# Swap by swap: a minibinder for NADH-quinone oxidoreductase subunit E

The target is subunit E of NADH-quinone oxidoreductase, better known as respiratory complex I, from Parvularculaceae. The sequence used here may cover just one domain.

Target sequence: MTLASIIEPYVGKTGGLISALHAVQKEHGFLPEDTEAVAADVFNLTRAEVKGVISFYHDFKRAPQGETVVRVCAAEACQATGGRALVAALEKKFALKMGDTSASKDLTLEPVYCLGLCSCAPSAMVGDRLVARANADKIGAVVEKTKKERAS

Starting binder, 93 residues: GGLEEAGEKVARIIKDLLAAGSKDYERVRREMERIADEYRNKISEEEKKILILDFAIGYKRSGMAHYLVAAMALMSMISEKDREFFLNFLGLN

Predicted structure:
């Protein structure tokens, strides 16, 4: 489906622009680069105005997630108990910033909040697997295991 | 839910005034403040921002001051920090 065909039906509806952007994200998994231009045209806004909306509302992804997604607890309590150091180690290990996906599209590194596991801090998830008292080596090992299982 | 209900109430008021050719912006302000008071605790912070955005976009698309006045009045529901985004969006900063 074209971006225009996804977006056009939402003109005139309550929350129309936000709903259109969610529909694009549902179809593609993220907001493709052209989304700003198409939404701007359909809603008679500038591309900068649409870009501002996308940045202001927190739900939108601008890139596809990698095949393996590493989520690191960014709750304040977890950051105070070694989470900041874990983020730095992971960014170095994977050569990625928090929020980014690798060029190969095999890995995404992103924050998560409110895991409820402060007693297991620092905590992370690799796909659906919880990693308690995480460090970069543990997470790396689980990432490799997940990739091998996916390839099988 | 509450967001759609609030949006329909605001839109109905604006539609009625436009159909009548009315420029009673003080009535728009009063009615929107009443709706803001009614829904302030019935919709989430994110839903408040979505509601306001609808009428900010309505102004951008139509140029009709009714939408601008509505968006400005509904901003009473959100923080001063979040209002800054809408003021920039509306070209008022």
């Amino acid at each position: 489906m074209t971006l225009a065909s996804i977006i056009e039906p939402y003109v005139g509806k309550t929350g129309g622009l936000i709903s259109a952007l969610h529909a694009v994200q549902k179809e593609h998994g993220f907001l493709p680069e052209d989304t700003e231009a198409v939404a701007a045209d359909v809603f008679n806004l500038t591309r900068a105005e649409v870009k501002g909306v996308i940045s202001f509302y927190h739900d939108f992804k601008r890139a596809p997630q990698g095949e393996t997604v590493v989520r690191v607890c960014a709750a304040e309590a977890c950051q105070a108990t070694g989470g900041r150091a874990l983020v730095a180690a992971l960014e170095k290990k994977f050569a990625l910033k928090m929020g980014d996906t690798s060029a190969s599209k095999d890995l995404t590194l992103e924050p998560v909040y409110c895991l409820g596991l402060c007693s297991c801090a620092p905590s992370a998830m690799v796909g659906d697997r919880l990693v308690a008292r995480a460090n970069a080596d543990k997470i790396g090992a689980v990432v490799e295991k997940t990739k091998k299982e996916r390839a099988s | 839910g509450g967001l759609e209900e609030a949006g329909e109430k605001v839109a109905r008021i604006i539609k009625d005034l436009l159909a009548a050719g009315s420029k009673d912006y003080e009535r728009v302000r009063r009615e929107m403040e009443r709706i803001a008071d009614e829904y302030r605790n019935k919709i989430s912070e994110e839903e408040k921002k979505i509601l306001i955005l609808d009428f900010a976009i309505g102004y951008k698309r139509s140029g009709m001051a009714h939408y601008l006045v509505a968006a400005m009045a509904l901003m009473s529901m959100i923080s001063e920090k979040d209002r800054e985004f809408f003021l920039n969006f509306l070209g008022l900063n």

The site combines a largely hydrophobic helical surface, including the target's Leu17, Ile18, Phe43, Val53 and Phe56, with loops carrying Thr14, Gly15, Leu45 and Tyr57. The target's Glu49 adds a negative charge. The binder faces this site mainly with helices 3 and 5.

Every structure and effect described here is predicted, and none comes from a measurement. At each step a script makes one or more swaps in the baseline, meaning the best binder so far.

## 1. What does p.Glu38Lys do?

Prediction: Computed binding is essentially unchanged. The swap reverses a charge on binder helix 2, but neither glutamate nor lysine keeps up any contact with the target, which probably explains the indifference. The starting design remains the baseline.

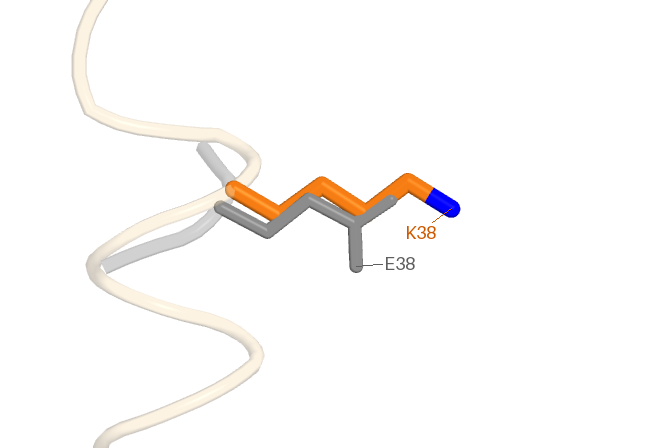
p.Glu38Lys has no target residue near enough to draw; close-ups show old side chains in gray, new ones in orange and target residues in blue. Dashes in these pictures mark polar contacts in a single prediction; the text counts only contacts that most of the models share.

## 2. What follows from p.Asp82Gly?

Prediction: Modelled binding is reduced, so Asp82 stays. On binder helix 5, this aspartate rests against the target's Phe56, whereas the glycine variant cannot be placed reliably. Glycine removes the side chain and tends to loosen helices, and either effect could matter.

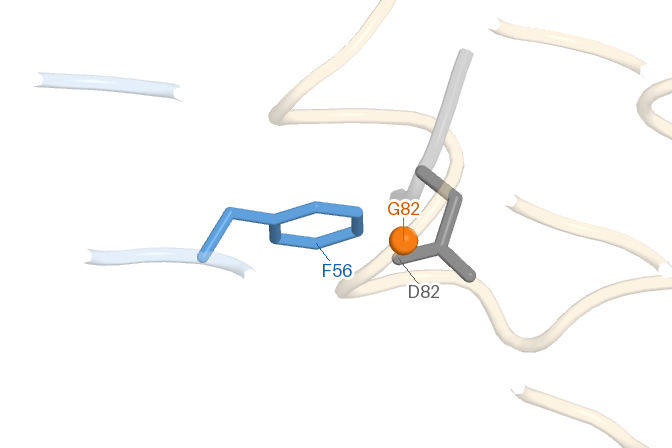
p.Asp82Gly beside the target's Phe56.

## 3. How does p.Ile35Val fare?

Prediction: Expected binding stays about level, and the swap is not kept. Valine shortens this helix 2 side chain by one carbon while remaining branched and hydrophobic. Neither version has a lasting hold on the target.

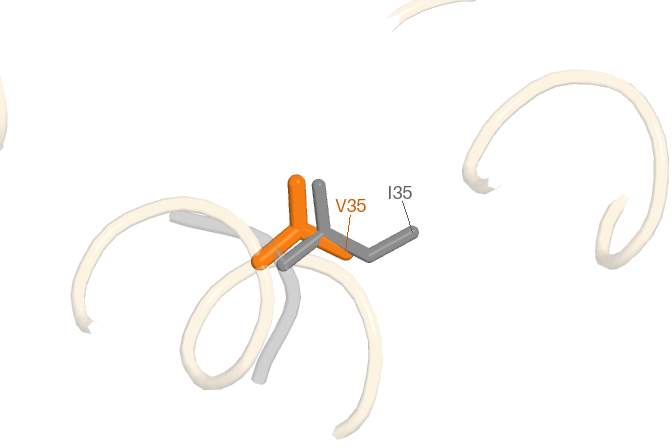
p.Ile35Val, with no target residue close enough to show.

## 4. What happens with p.Glu46Asp, p.Ile57Thr, p.Arg61Asn and p.Phe86Ile?

Prediction: Together they reduce predicted binding and are discarded. In the baseline, binder Glu46 lies against the target's Tyr57, Ile57 against its Leu17 and Leu45, and Phe86 against its Phe56. Binder Arg61 touches the target's Phe43 and hydrogen bonds to the backbone of Val42 and Phe43.

The variant has no dependable pose. Every replacement is smaller, so thinner packing is a plausible cause, but no single swap can be blamed.

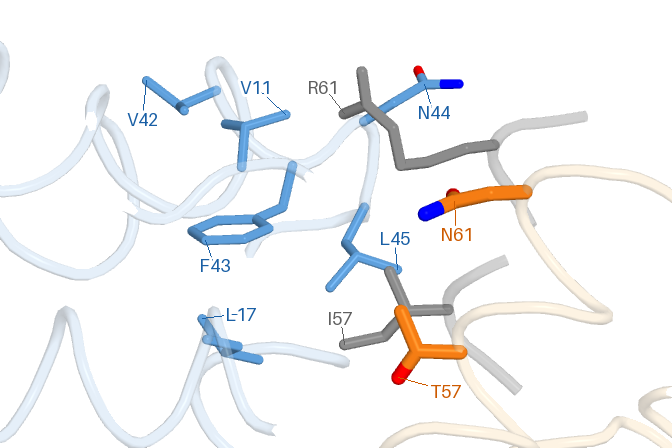
p.Arg61Asn and p.Ile57Thr near the target's Leu17, Val42, Phe43 and Leu45.

## 5. What is the effect of p.Asp54Leu?

Prediction: The swap reduces computed binding and is dropped. Asp54, on binder helix 3, sits against the target's Thr14 and hydrogen bonds to the backbone of Gly15. With leucine, the binder's placement becomes uncertain. Leucine is similar in size but has no polar side-chain atoms, suggesting that this loop needs a hydrogen-bond partner.

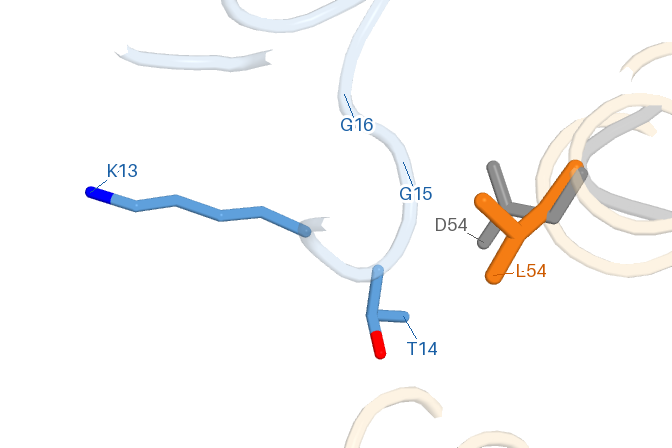
p.Asp54Leu overlaid on the baseline pose, by the target's Lys13, Thr14, Gly15 and Gly16.

## 6. Where does p.Lys49Arg lead?

Prediction: Predicted binding is reduced, and the baseline keeps its lysine. Lys49, on binder helix 3, lies along the target's Phe56 and Tyr57, and its backbone hydrogen bonds to Tyr57. Arginine preserves the charge, yet no convincing pose emerges. Its broad, flat tip may fit these rings less well than the slimmer lysine.

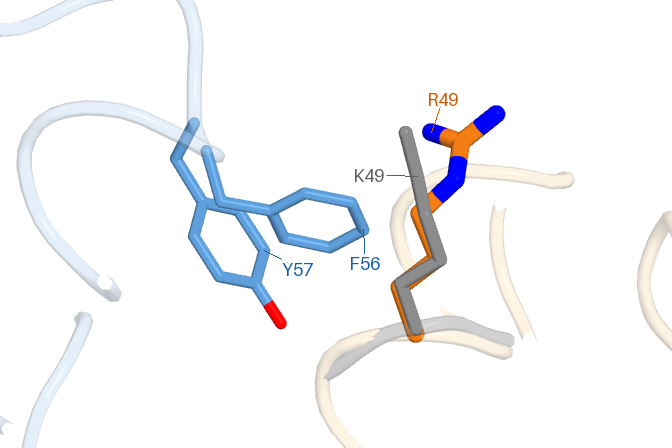
p.Lys49Arg next to the target's Phe56 and Tyr57.

## 7. What comes of p.Glu4Ala, p.Leu53Met, p.Ile57Phe and p.Arg61His?

Prediction: This set reduces modelled binding and is not adopted. Binder Glu4 only grazes the target's Thr14, but Leu53 nestles among the target's Ile18, Val53 and Tyr57. Binder Ile57 and Arg61 cover the neighbouring surface, around the target's Leu17, Leu45 and Phe43.

The variant's position is unresolved. Methionine and phenylalanine are hydrophobic too, so shape may matter here, although the swaps cannot be judged separately.

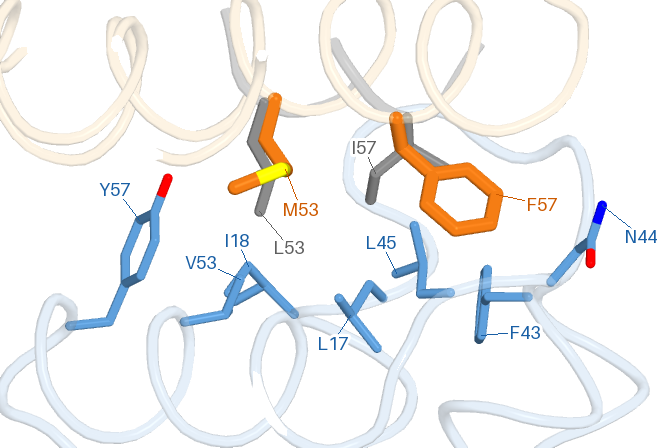
p.Leu53Met and p.Ile57Phe laid onto the baseline pose, near the target's Leu17, Ile18, Leu45, Val53 and Tyr57.

## 8. What does p.Arg61Asn do alone?

Prediction: Computed binding is improved, making this the new baseline. On binder helix 3, asparagine keeps a hydrogen bond to the backbone of the target's Phe43, while giving up arginine's bond to Val42 and its packing against Phe43.

Those contacts alone do not explain the gain. Perhaps a short, neutral amide is easier to hold in place than a long, charged chain. This swap was also part of step 4, which shows how a group can hide a useful change.

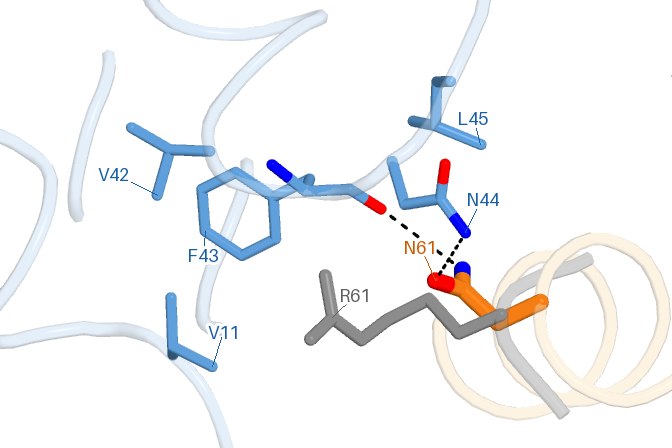
p.Arg61Asn near the target's Val42, Phe43, Asn44 and Leu45.

## 9. How do p.Glu4Asp, p.Gly7Ala, p.Lys15Arg and p.Glu46Ile fare?

Prediction: The combination improves predicted binding, and all four swaps carry forward. On binder helix 1, Asp4 brushes the target's Thr14 as glutamate did, and Ala7 gains a contact with Thr14 that glycine lacked. Binder position 15 makes no sustained contact either way.

On helix 3, Ile46 still meets the target's Tyr57, but removes a negative charge that sat near the target's Asp59. Less repulsion and extra packing are both reasonable explanations, though no swap can claim the credit alone.

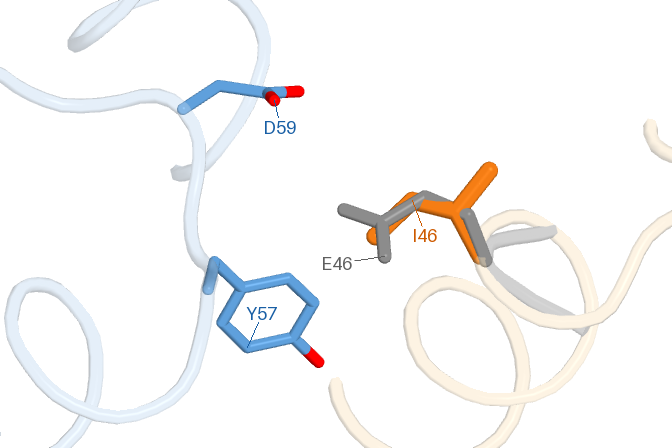
p.Glu46Ile with the target's Tyr57 and Asp59.

## 10. What happens with p.Leu53Val, p.Asp54Asn, p.Phe85Tyr and p.Phe89Glu?

Prediction: Expected binding is sharply reduced, and the baseline stands. Binder Leu53 and Asp54 normally engage the target's hydrophobic patch and Thr14–Gly15 loop, respectively. On helix 5, Phe85 covers the target's Gly52, Val53 and Phe56, while Phe89 meets its Glu49 and Val53.

No trustworthy pose remains. Valine shortens the reach, asparagine removes a charge, tyrosine adds a hydroxyl, and glutamate could repel the target's Glu49. Any of these might contribute.

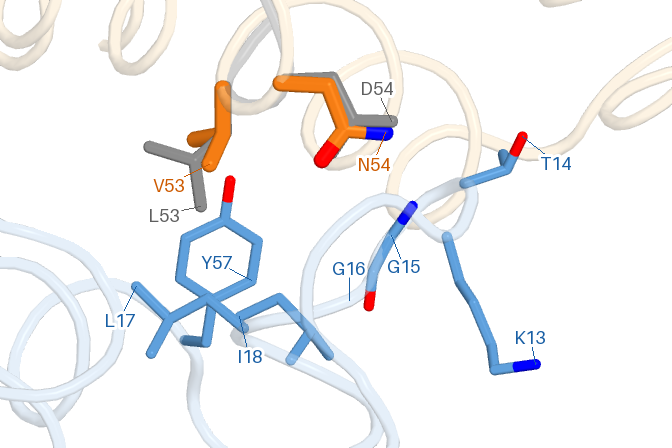
p.Leu53Val and p.Asp54Asn superimposed on the baseline pose, near the target's Thr14, Gly15, Ile18 and Tyr57.

## 11. What does p.Asn61Arg do in this baseline?

Prediction: Restoring arginine greatly reduces modelled binding, so Asn61 stays. Where asparagine simply bonds to the backbone of the target's Phe43, arginine again adds a bond to Val42 and packing on Phe43. The contacts do not account for the loss, but the result agrees with step 8: a richer set of contacts need not mean a better design.

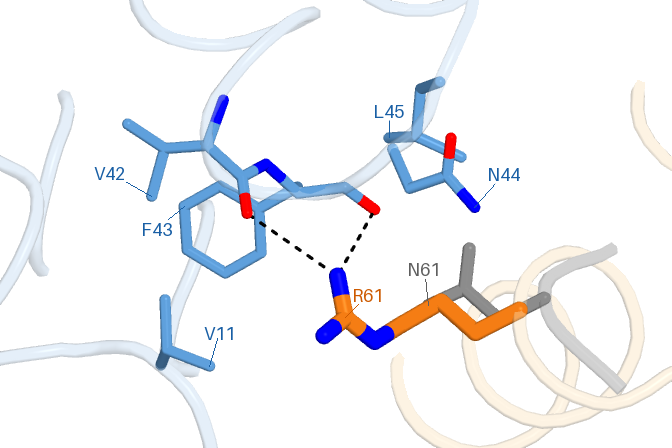
p.Asn61Arg by the target's Val42, Phe43, Asn44 and Leu45.

## 12. What follows from p.Ala7Met?

Prediction: Computed binding is much reduced, and alanine is retained. Both residues touch the target's Thr14 from binder helix 1. With methionine, however, binder Asp54 stops packing against Thr14, and Lys60 loses its contact with the target's Leu45. The longer side chain may act as a wedge that shifts helix 3.

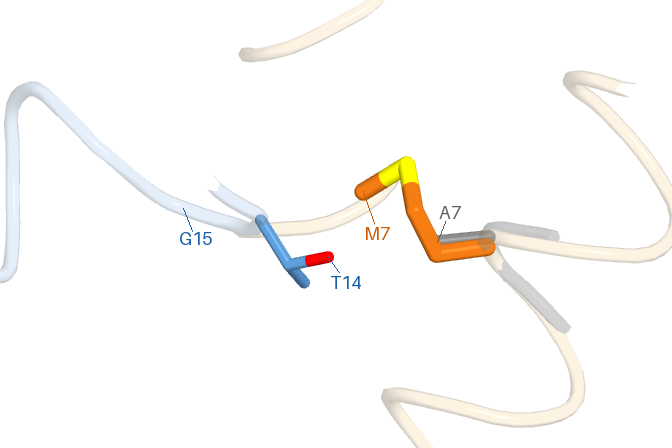
p.Ala7Met beside the target's Thr14 and Gly15.

## 13. What is the effect of p.Phe85Ser?

Prediction: A large reduction in predicted binding rules this swap out. The binder's Phe85 ring spreads over the target's Gly52, Val53 and Phe56, while the serine variant has no well-defined placement. Glycine leaves room on a helix surface for a broad ring, and small, polar serine probably cannot fill that space.

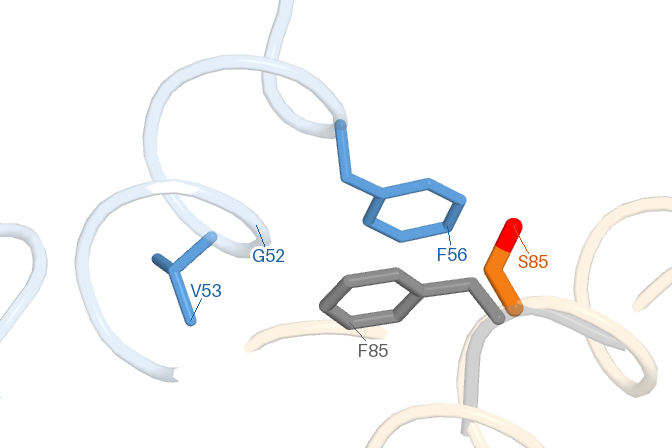
p.Phe85Ser overlaid on the baseline pose, with the target's Gly52, Val53 and Phe56.

## 14. Where does p.Asp54Phe lead?

Prediction: Modelled binding is strongly reduced, so Asp54 remains. Phenylalanine cannot reproduce aspartate's hydrogen bond to the backbone of the target's Gly15, and it brings a bulky ring to the Thr14 loop. The resulting pose is unreliable. As with leucine in step 5, hydrophobic surface seems a poor substitute for that polar contact.

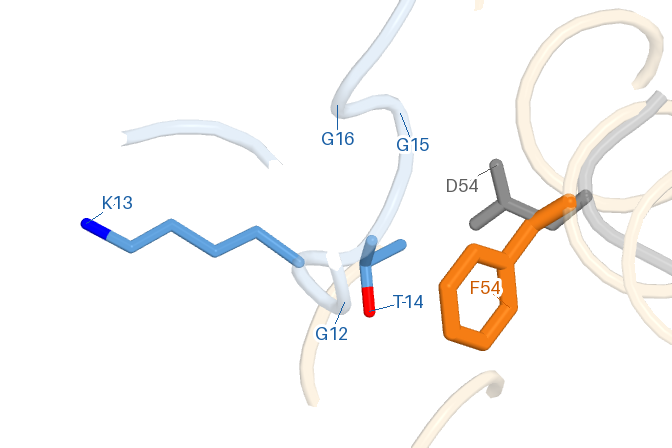
p.Asp54Phe near the target's Lys13, Thr14, Gly15 and Gly16.

## 15. How does p.Ile57Ala fare?

Prediction: The swap brings a steep reduction in expected binding and is rejected. Binder Ile57 spans the target's Leu17 and Leu45, and trimming it to alanine leaves the docking in doubt. A methyl group likely leaves a gap between those leucines. Threonine and phenylalanine also appeared here in variants that fared worse, though alongside other swaps.

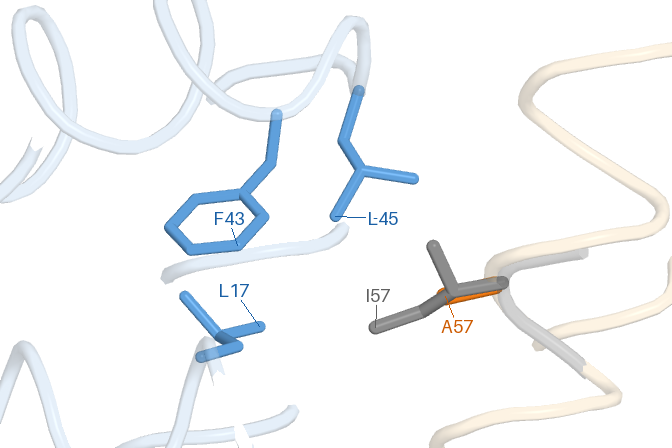
p.Ile57Ala among the target's Leu17, Phe43 and Leu45.

## 16. What does p.Ala65Glu do?

Prediction: Predicted binding is improved, and Glu65 joins the baseline. Neither residue at this position on binder helix 4 makes a persistent contact with the target, so the interface offers no direct explanation. An effect on the binder's own fold or overall charge is possible.

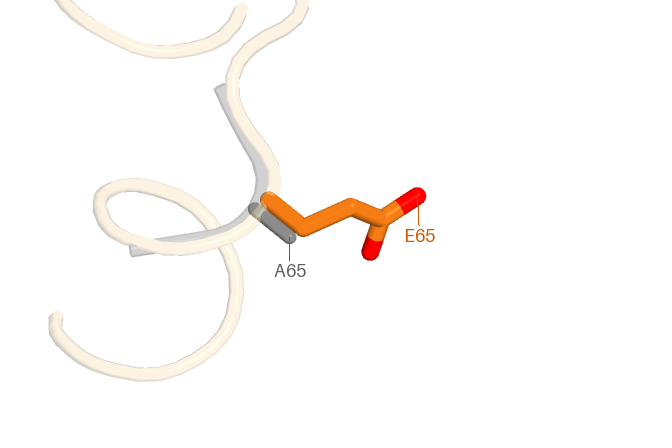
p.Ala65Glu, with no target residue within drawing distance.

## 17. What comes of p.Ile50Ala, p.Leu53Arg, p.Ile57Arg and p.Phe86Arg?

Prediction: Computed binding is heavily reduced, and none of the swaps is kept. In the baseline, binder Ile50 and Leu53 share the target's Ile18, Ile57 meets its Leu17 and Leu45, and Phe86 touches its Phe56.

The variant cannot be docked with any certainty. Shrinking one hydrophobic side chain and charging the others probably disrupts this oily interface, though the individual costs are unknown.

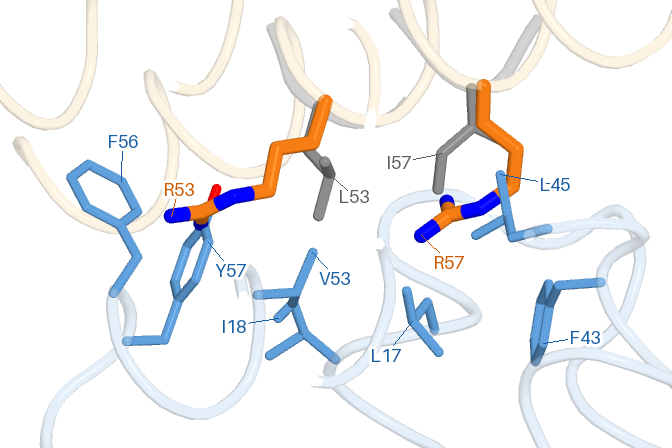
p.Leu53Arg and p.Ile57Arg laid onto the baseline pose, near the target's Leu17, Ile18, Leu45, Val53 and Tyr57.

## What this target wants

The best design is the baseline from step 16, carrying p.Glu4Asp, p.Gly7Ala, p.Lys15Arg, p.Glu46Ile, p.Arg61Asn and p.Ala65Glu. Its predicted binding is greatly improved over the start, and its interface is modelled with confidence.

Final binder: GGLDEAAEKVARIIRDLLAAGSKDYERVRREMERIADEYRNKISEIEKKILILDFAIGYKNSGMEHYLVAAMALMSMISEKDREFFLNFLGLN

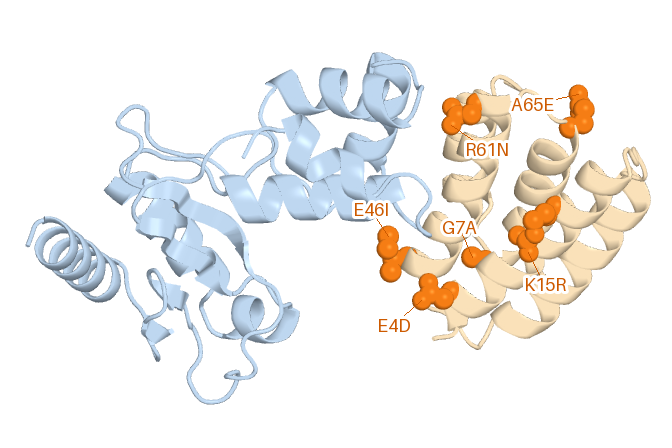
The final complex, with the target in pale blue, the binder in pale orange and side chains that differ from the start as orange spheres.

The predictions favor a well-fitted hydrophobic centre. On helix 3, binder Ile50, Leu53 and Ile57 cover the target's Leu17, Ile18, Leu45 and Val53. On helix 5, binder Phe85, Phe86 and Phe89 cover the stretch from the target's Glu49 to Phe56. Ile57 and Phe85 have the clearest support, since each was swapped alone.

Around that centre, they favor specific polar residues: binder Asp54 for the target's Gly15 backbone, Asn61 for its Phe43 backbone, and Lys49 and Asp82 beside its Phe56. Binder Lys60 forms a salt bridge with the target's Glu49, but was never varied. Small Ala7 and uncharged Ile46 suit the edges, although they arrived as part of a group, and Glu65 is favored for reasons the contacts leave open.

In the binder, the predictions argue against shrinking or charging the hydrophobic centre, and against hydrophobic residues at 54, methionine at 7, glycine at 82 and arginine at 49 or 61.